Mutational analysis of a minibinder against translation initiation factor IF-1

The starting design is a 93-residue minibinder that lays its second and third helices across strands and loops of translation initiation factor IF-1, from the Terrabacteria group. All structures here are computed, and every binding outcome is a prediction drawn from a modelled interface, not a measurement.

Target sequence: MPRKARYREREKEGEGKKKETIEADGTIIKALPNAMFRVRLDTGHEVLAHISGKMRVYYIRILLGDRVRVELSPYDLTRGRITYRYK

Starting design: MSEEEEIEELVELIAKVKGKGGPMTMKAAKRIARIFVMSGRQAKKMGLTEEQGLKFFEEVAKMVYKDFPKKYKEELPVKIEIAKEYFKKILKQ

Predicted complex (target, then binder):
């Protein structure tokens, strides 16, 4: 299946670029257009976050007040990526 | 003080401490210094309080422990404590 092998290589390349990310938990405080959200992190600051492509593919619904896990760069604390919704 | 000067200063502070798990390469020391200097400057730019900044520092430190080779396991705690004091210095500037 040559098409499957190329697909995995693209995903592996994207995954290999995830080094130097921090993970922080937070609460959704505002929903914004284009699957963007304002999240208050447990560190005490707010970030603008988008949902991950995987969560979008799996139709994960994010609502005000939801607890989420956010990935951030230590070099940009203003933006993050939502990667998980807690129950 | 420029971010490069801060990075080099932190490298020098880290280099003064002898590790028990073996000598850390200059590349690894610079990576640690860059991570904590740059994250500290971000925390200052956002106006984080010392409490908020230290909570953020803890998450950055967890990343460093997770991402760095196990051979640095014994010397990382001491070097991260040095980086913590430097991070607090940046935040107060």
């Amino acid at each position: 299946m040559p098409r499957k092998a190329r697909y995995r290589e693209r995903e592996k390349e994207g995954e290999g670029k995830k080094k130097e990310t921090i993970e922080a938990d937070g609460t959704i405080i505002k929903a914004l257009p284009n699957a963007m959200f304002r999240v208050r992190l447990d560190t005490g600051h707010e970030v603008l976050a988008h949902i991950s492509g995987k969560m979008r593919v799996y139709y994960i619904r994010i609502l005000l007040g939801d607890r989420v896990r956010v990935e951030l760069s230590p070099y940009d604390l203003t933006r993050g990526r939502i990667t998980y919704r807690y129950k | 003080m420029s971010e490069e000067e801060e990075i080099e200063e932190l490298v020098e502070l880290i280099a003064k401490v002898k590790g028990k798990g073996g000598p850390m390469t200059m590349k690894a020391a610079k990576r640690i210094a860059r991570i904590f200097v740059m994250s500290g400057r971000q925390a200052k730019k956002m106006g984080l309080t010392e409490e908020q900044g230290l909570k953020f520092f803890e998450e950055v430190a967890k990343m460093v422990y997770k991402d760095f080779p196990k051979k640095y396991k014994e010397e990382l705690p001491v070097k991260i404590e040095i980086a913590k004091e430097y991070f607090k210095k940046i935040l107060k500037q």

Binder helix 2 rests on the target loop from Pro74 to Thr78, and its Arg31 forms a salt bridge with target Glu20. Helix 3 covers target Glu20 to Ile22, along with Thr43 and Gly44. Each round mutates the working design, the best binder so far, and is compared with it.

Round 1 combines A43Y and M63K. Binder Ala43 only grazes target Leu77, while Met63 lies against target Glu20, Thr21, Ile22 and Pro74. The pair is predicted to be strongly deleterious, and no reliable pose emerges. Crowding by tyrosine or a charge on a partly nonpolar patch could be responsible.

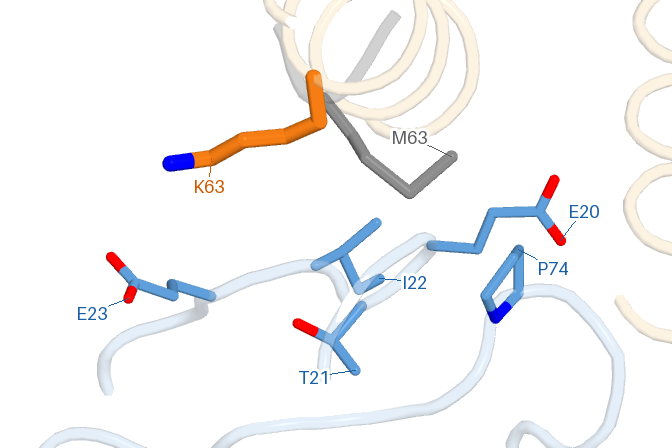
M63K overlaid on the earlier pose, with the old side chain in gray, the new one in orange and target Glu20 to Glu23 and Pro74 in blue. The close-ups each come from a single predicted structure, whose polar contacts are dashed; the text counts only contacts that most of the models share.

Round 2 makes I35Y in helix 2, where isoleucine brushes target Glu20 and Tyr75. The modelled interaction gets weaker. The binder cannot be placed with confidence, perhaps because the ring needs more room than this site offers.

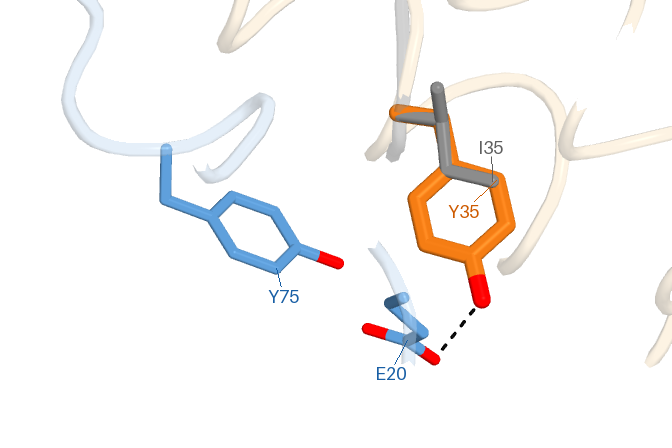
I35Y beside target Glu20 and Tyr75.

Round 3 introduces M46I at the end of helix 2, where methionine contacts target His45, Leu77 and Thr78. This is predicted to boost binding greatly, and the variant becomes the working design. Ile46 keeps His45 and Leu77 but releases Thr78, and binder Gln52 gains contact with target Thr43. A compact, less flexible side chain may fit this patch at a lower cost in motion.

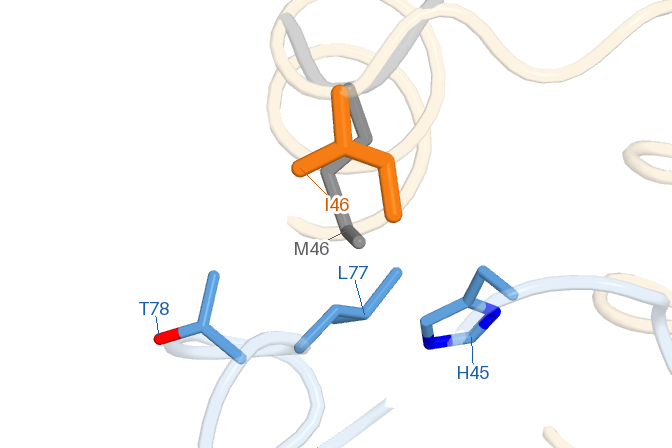
M46I with target His45, Leu77 and Thr78.

Round 4 pairs I35K with P69Y. Binder Ile35 now rests on target Glu20, whereas Pro69, in a binder loop, has no lasting target contact. The result is computed to be highly unfavorable. Lys35 forms a salt bridge with Glu20 while binder Arg31 loses its own, and Tyr69 finds no steady partner. The new ion pair may merely replace the old one, though losing the proline could also contribute.

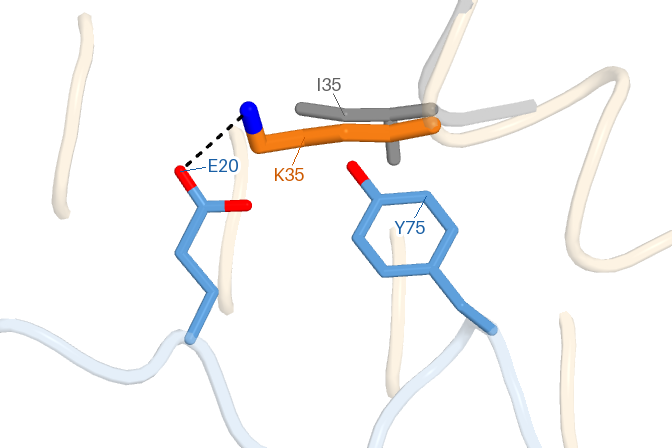
I35K near target Glu20 and Tyr75.

In round 5, M63S shortens a side chain that touches target Glu20, Thr21 and Pro74. The mutation is predicted to be neutral and is not kept. The pose shifts, with Ser63 hydrogen bonding to the backbone of target Glu23 and binder Gln42 to that of target Tyr75. These polar contacts may offset the lost packing.

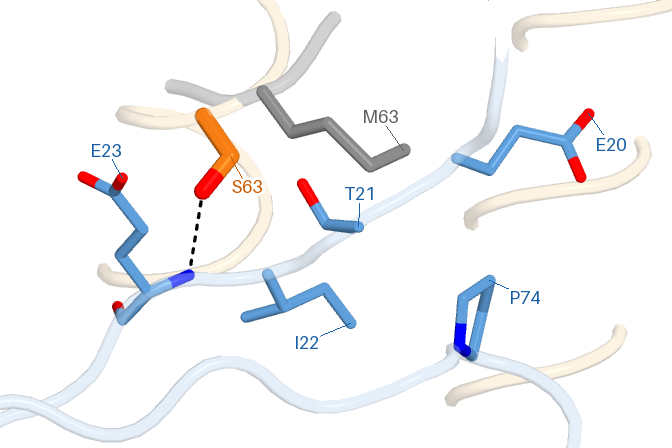
M63S with target Glu20 to Glu23 and Pro74.

Round 6 tests K27R and Q42I. Binder Lys27 has no steady partner, but Gln42 contacts target Tyr75 and Leu77 and hydrogen bonds to the Leu77 backbone. The modelled interaction gets much weaker, leaving no dependable pose. Isoleucine's side chain cannot make that hydrogen bond, a plausible cause that the double mutation does not isolate.

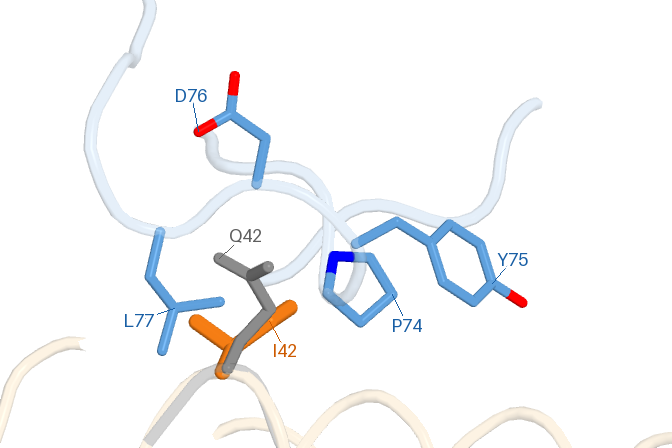
Q42I overlaid on the earlier pose beside target Pro74 to Leu77.

Round 7 joins M38L to F56D. Binder Met38 leans on target Tyr75, and Phe56 on target Ile22, Thr43 and Leu77. Together they are predicted to diminish binding sharply, and the binder's placement becomes uncertain. Burying aspartate among largely nonpolar groups is probably costly, although the leucine may play a part.

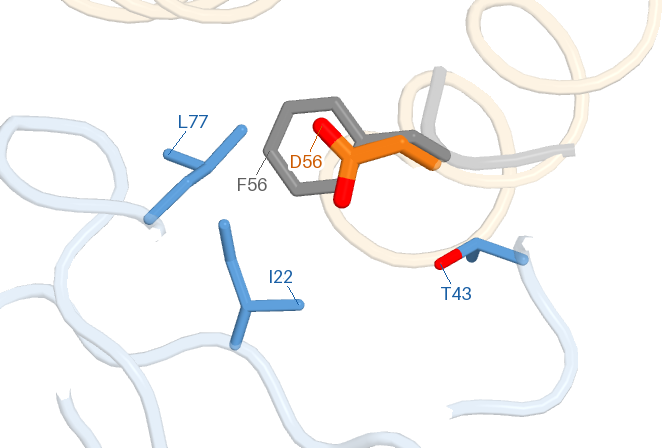
F56D overlaid on the earlier pose among target Ile22, Thr43 and Leu77.

Round 8 applies P69K to the loop proline, which has no persistent contact with the target. It is computed to be unfavorable. Lys69 gains no steady partner either, so the contacts do not explain the result; proline may help hold the loop's shape.

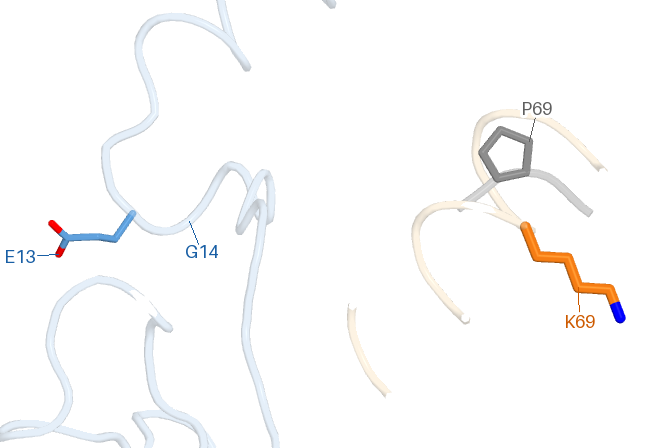
P69K with target Glu13 and Gly14.

Round 9 brings together I35W and M63L. Both original residues touch target Glu20, and Met63 also reaches target Thr21 and Pro74. The combination is predicted to be severely deleterious and yields no trustworthy pose. As with the earlier tyrosine, a ring at position 35 may be too bulky, but the leucine's share is unknown.

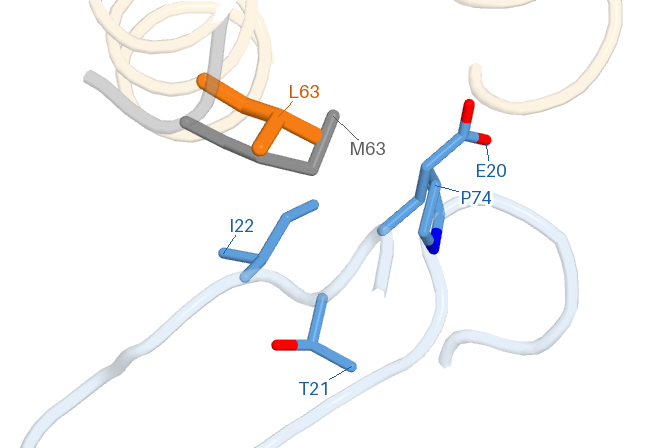
M63L beside target Glu20, Thr21, Ile22 and Pro74.

In round 10, I46L exchanges the isoleucine on target His45 and Leu77 for its isomer. The modelled interaction weakens. Leu46 touches the same residues, which suggests that shape, perhaps branching close to the backbone, matters here beyond hydrophobicity.

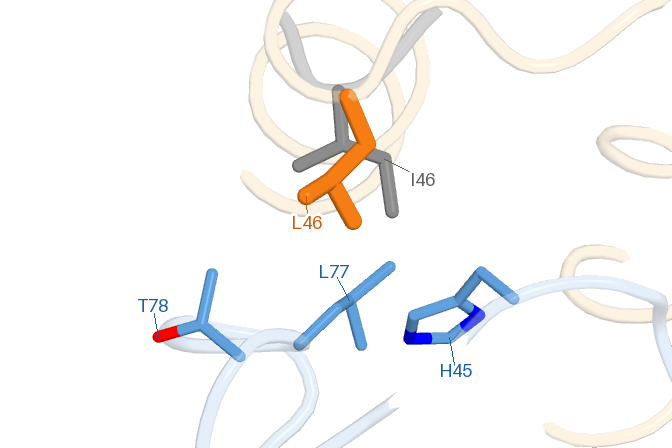
I46L with target His45, Leu77 and Thr78.

Round 11 makes Q42R, replacing the glutamine that lies on target Tyr75 and bonds to the backbone of target Leu77. The change is computed to be very unfavorable. In a shifted pose, Arg42 forms a salt bridge with target Asp76 and still touches Leu77, but the hydrogen bond and the Tyr75 contact are gone. The ion pair appears to be a poor substitute for that fit.

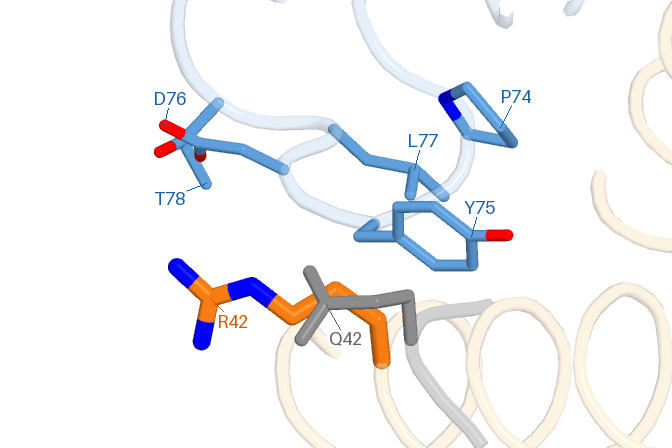
Q42R along target Pro74 to Thr78.

Round 12 tries S39W, where a small helix 2 serine sits against target Pro74. It is predicted to diminish binding. Trp39 spreads over target Ile22, Leu72, Ser73, Pro74 and Leu77, but the pose moves, separating binder Gln42 from target Tyr75 and binder Met63 from Pro74. The ring seems to gain its contacts at its neighbors' expense.

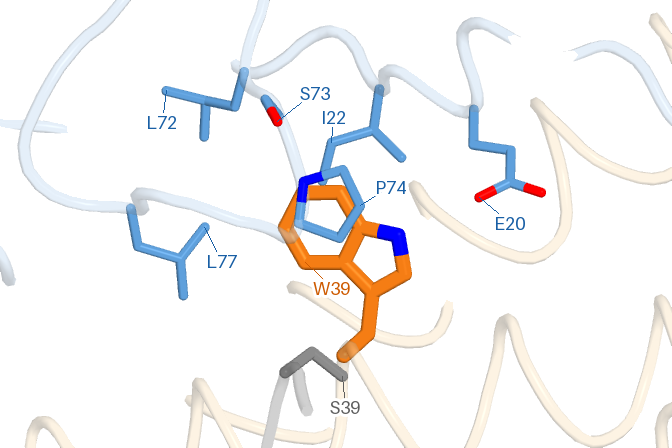
S39W among target Glu20, Ile22, Leu72 to Pro74 and Leu77.

Round 13 combines E59L and D67N in helix 3. Binder Glu59 lies on target Ile22, and Asp67 skims target Lys18, Lys19 and Glu20. The pair is predicted to be beneficial, and both join M46I in the working design. Leu59 contacts target Ile22 and Ala24, while Asn67 hydrogen bonds to the Lys19 backbone. Better nonpolar packing and less negative charge near target Glu20 and Glu23 may each help, but neither mutation is tested alone.

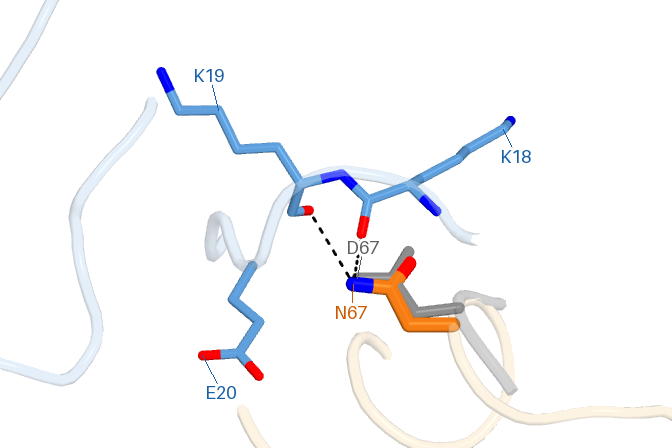
D67N beside target Lys18, Lys19 and Glu20.

In round 14, M63F replaces a methionine that now rests only on target Glu20. The modelled interaction gets weaker. Phe63 reaches target Glu20, Thr21 and Ile22, but binder Leu59 loses its hold on Ile22, so the two side chains may compete for one surface.

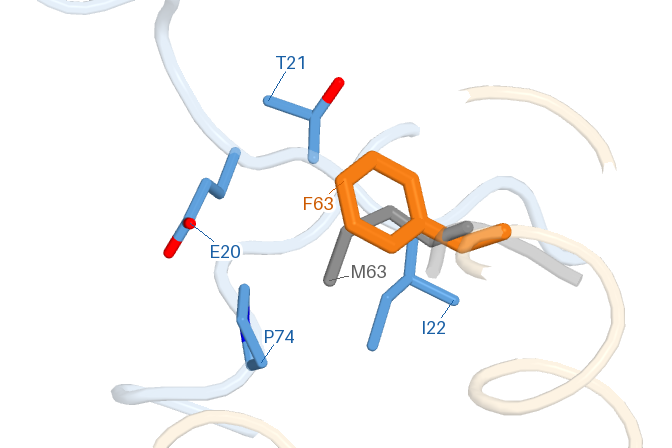
M63F with target Glu20, Thr21, Ile22 and Pro74.

Round 15 introduces Q42H. The glutamine currently touches target Tyr75, Asp76 and Leu77 and retains its backbone hydrogen bond. Predicted binding is essentially unchanged, and glutamine stays. His42 gives up Tyr75 but preserves the bond to Leu77, supporting the inference that this bond is what the position needs.

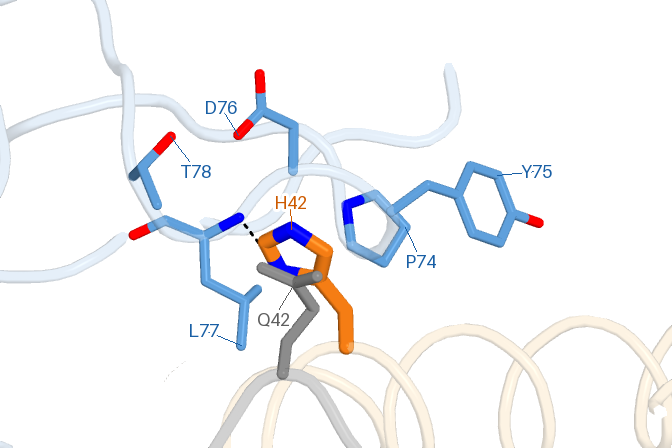
Q42H along target Pro74 to Thr78.

Round 16 tests Q52E, at a glutamine that contacts target Thr43 and hydrogen bonds to the backbone of target Gly44. The mutation is computed to be neutral and is not carried forward. Glu52 lies against both residues without the hydrogen bond, which therefore seems dispensable.

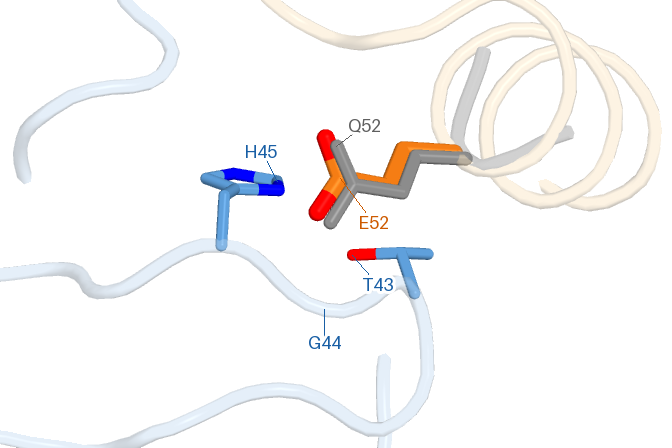
Q52E near target Thr43, Gly44 and His45.

Round 17 makes L59F, where leucine covers target Ile22 and Ala24. This is predicted to be strongly deleterious, with no well-defined pose. The rigid ring is probably too large for the space over this strand.

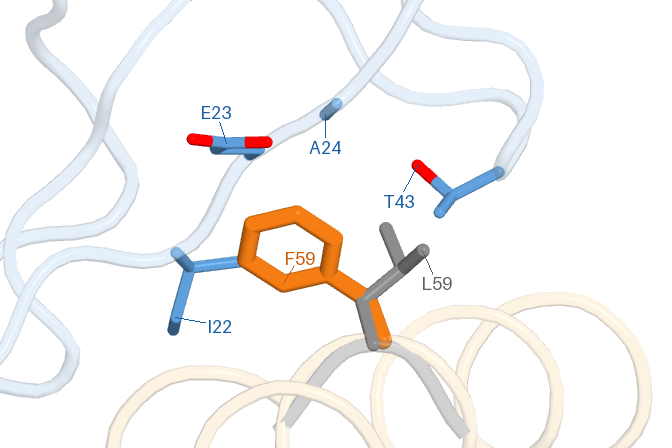
L59F overlaid on the earlier pose with target Ile22, Glu23, Ala24 and Thr43.

Round 18 couples I35K with S39E, at residues that touch target Glu20 and Pro74 respectively. The modelled interaction becomes far weaker, and no convincing pose is found. Lysine may again compete with binder Arg31, and glutamate may be too long and charged for the site beside Pro74, but their effects cannot be separated.

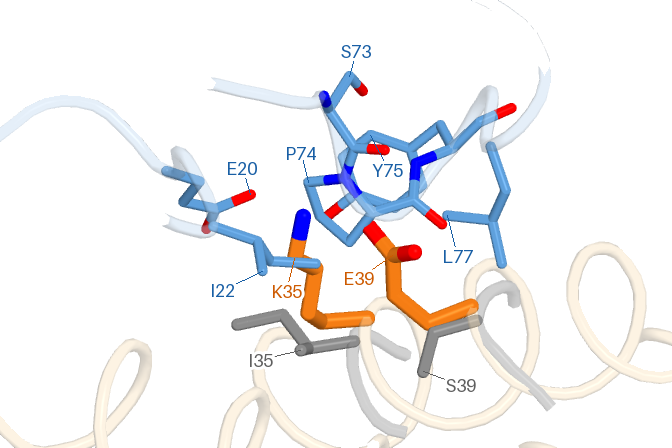
I35K and S39E overlaid on the earlier pose with target Glu20, Ile22, Ser73 to Tyr75 and Leu77.

In round 19, F56I replaces the ring that meets target Ile22, Thr43 and Leu77. The mutation is computed to be favorable and enters the working design. Ile56 keeps Thr43 and Leu77 and leaves Ile22, which binder Met63 now touches again. A smaller hydrophobic residue may let helix 3 settle more comfortably.

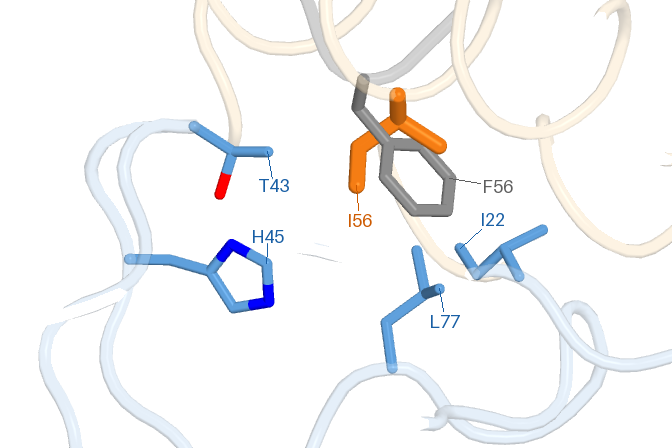
F56I among target Ile22, Thr43, His45 and Leu77.

The best design overall carries M46I, F56I, E59L and D67N. Its interface is modelled with confidence, and it is predicted to bind far better than the starting design.

Final design: MSEEEEIEELVELIAKVKGKGGPMTMKAAKRIARIFVMSGRQAKKIGLTEEQGLKIFELVAKMVYKNFPKKYKEELPVKIEIAKEYFKKILKQ

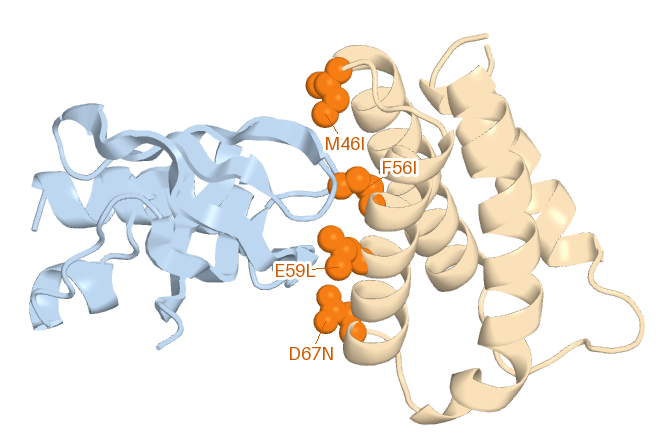
The whole final complex, with the target in pale blue, the binder in pale orange and the side chains that differ from the start as orange spheres.

For this target, the predictions favor medium-sized aliphatic side chains over the surface formed by its Ile22, Ala24, Thr43, His45 and Leu77. Isoleucine at binder position 46 gives the largest predicted gain, isoleucine at 56 adds to it, and leucine at 59 is favored together with Asn67. Position 42 appears to need a side chain that hydrogen bonds to the backbone of target Leu77, as glutamine and histidine do. Around this core, the final model has salt bridges from binder Arg31 and Lys66 to target Glu20 and Glu23 respectively, and a hydrogen bond from binder Asn67 to the backbone of target Lys19.

The predictions also favor keeping the binder's Ile35, small Ser39 and loop Pro69, with methionine or serine at 63. They disfavor aromatic rings at 35, 39, 59 and 63, arginine at 42 and leucine at 46. New charges at 35, 39, 56 and 63 also look best avoided, although that evidence comes only from paired mutations.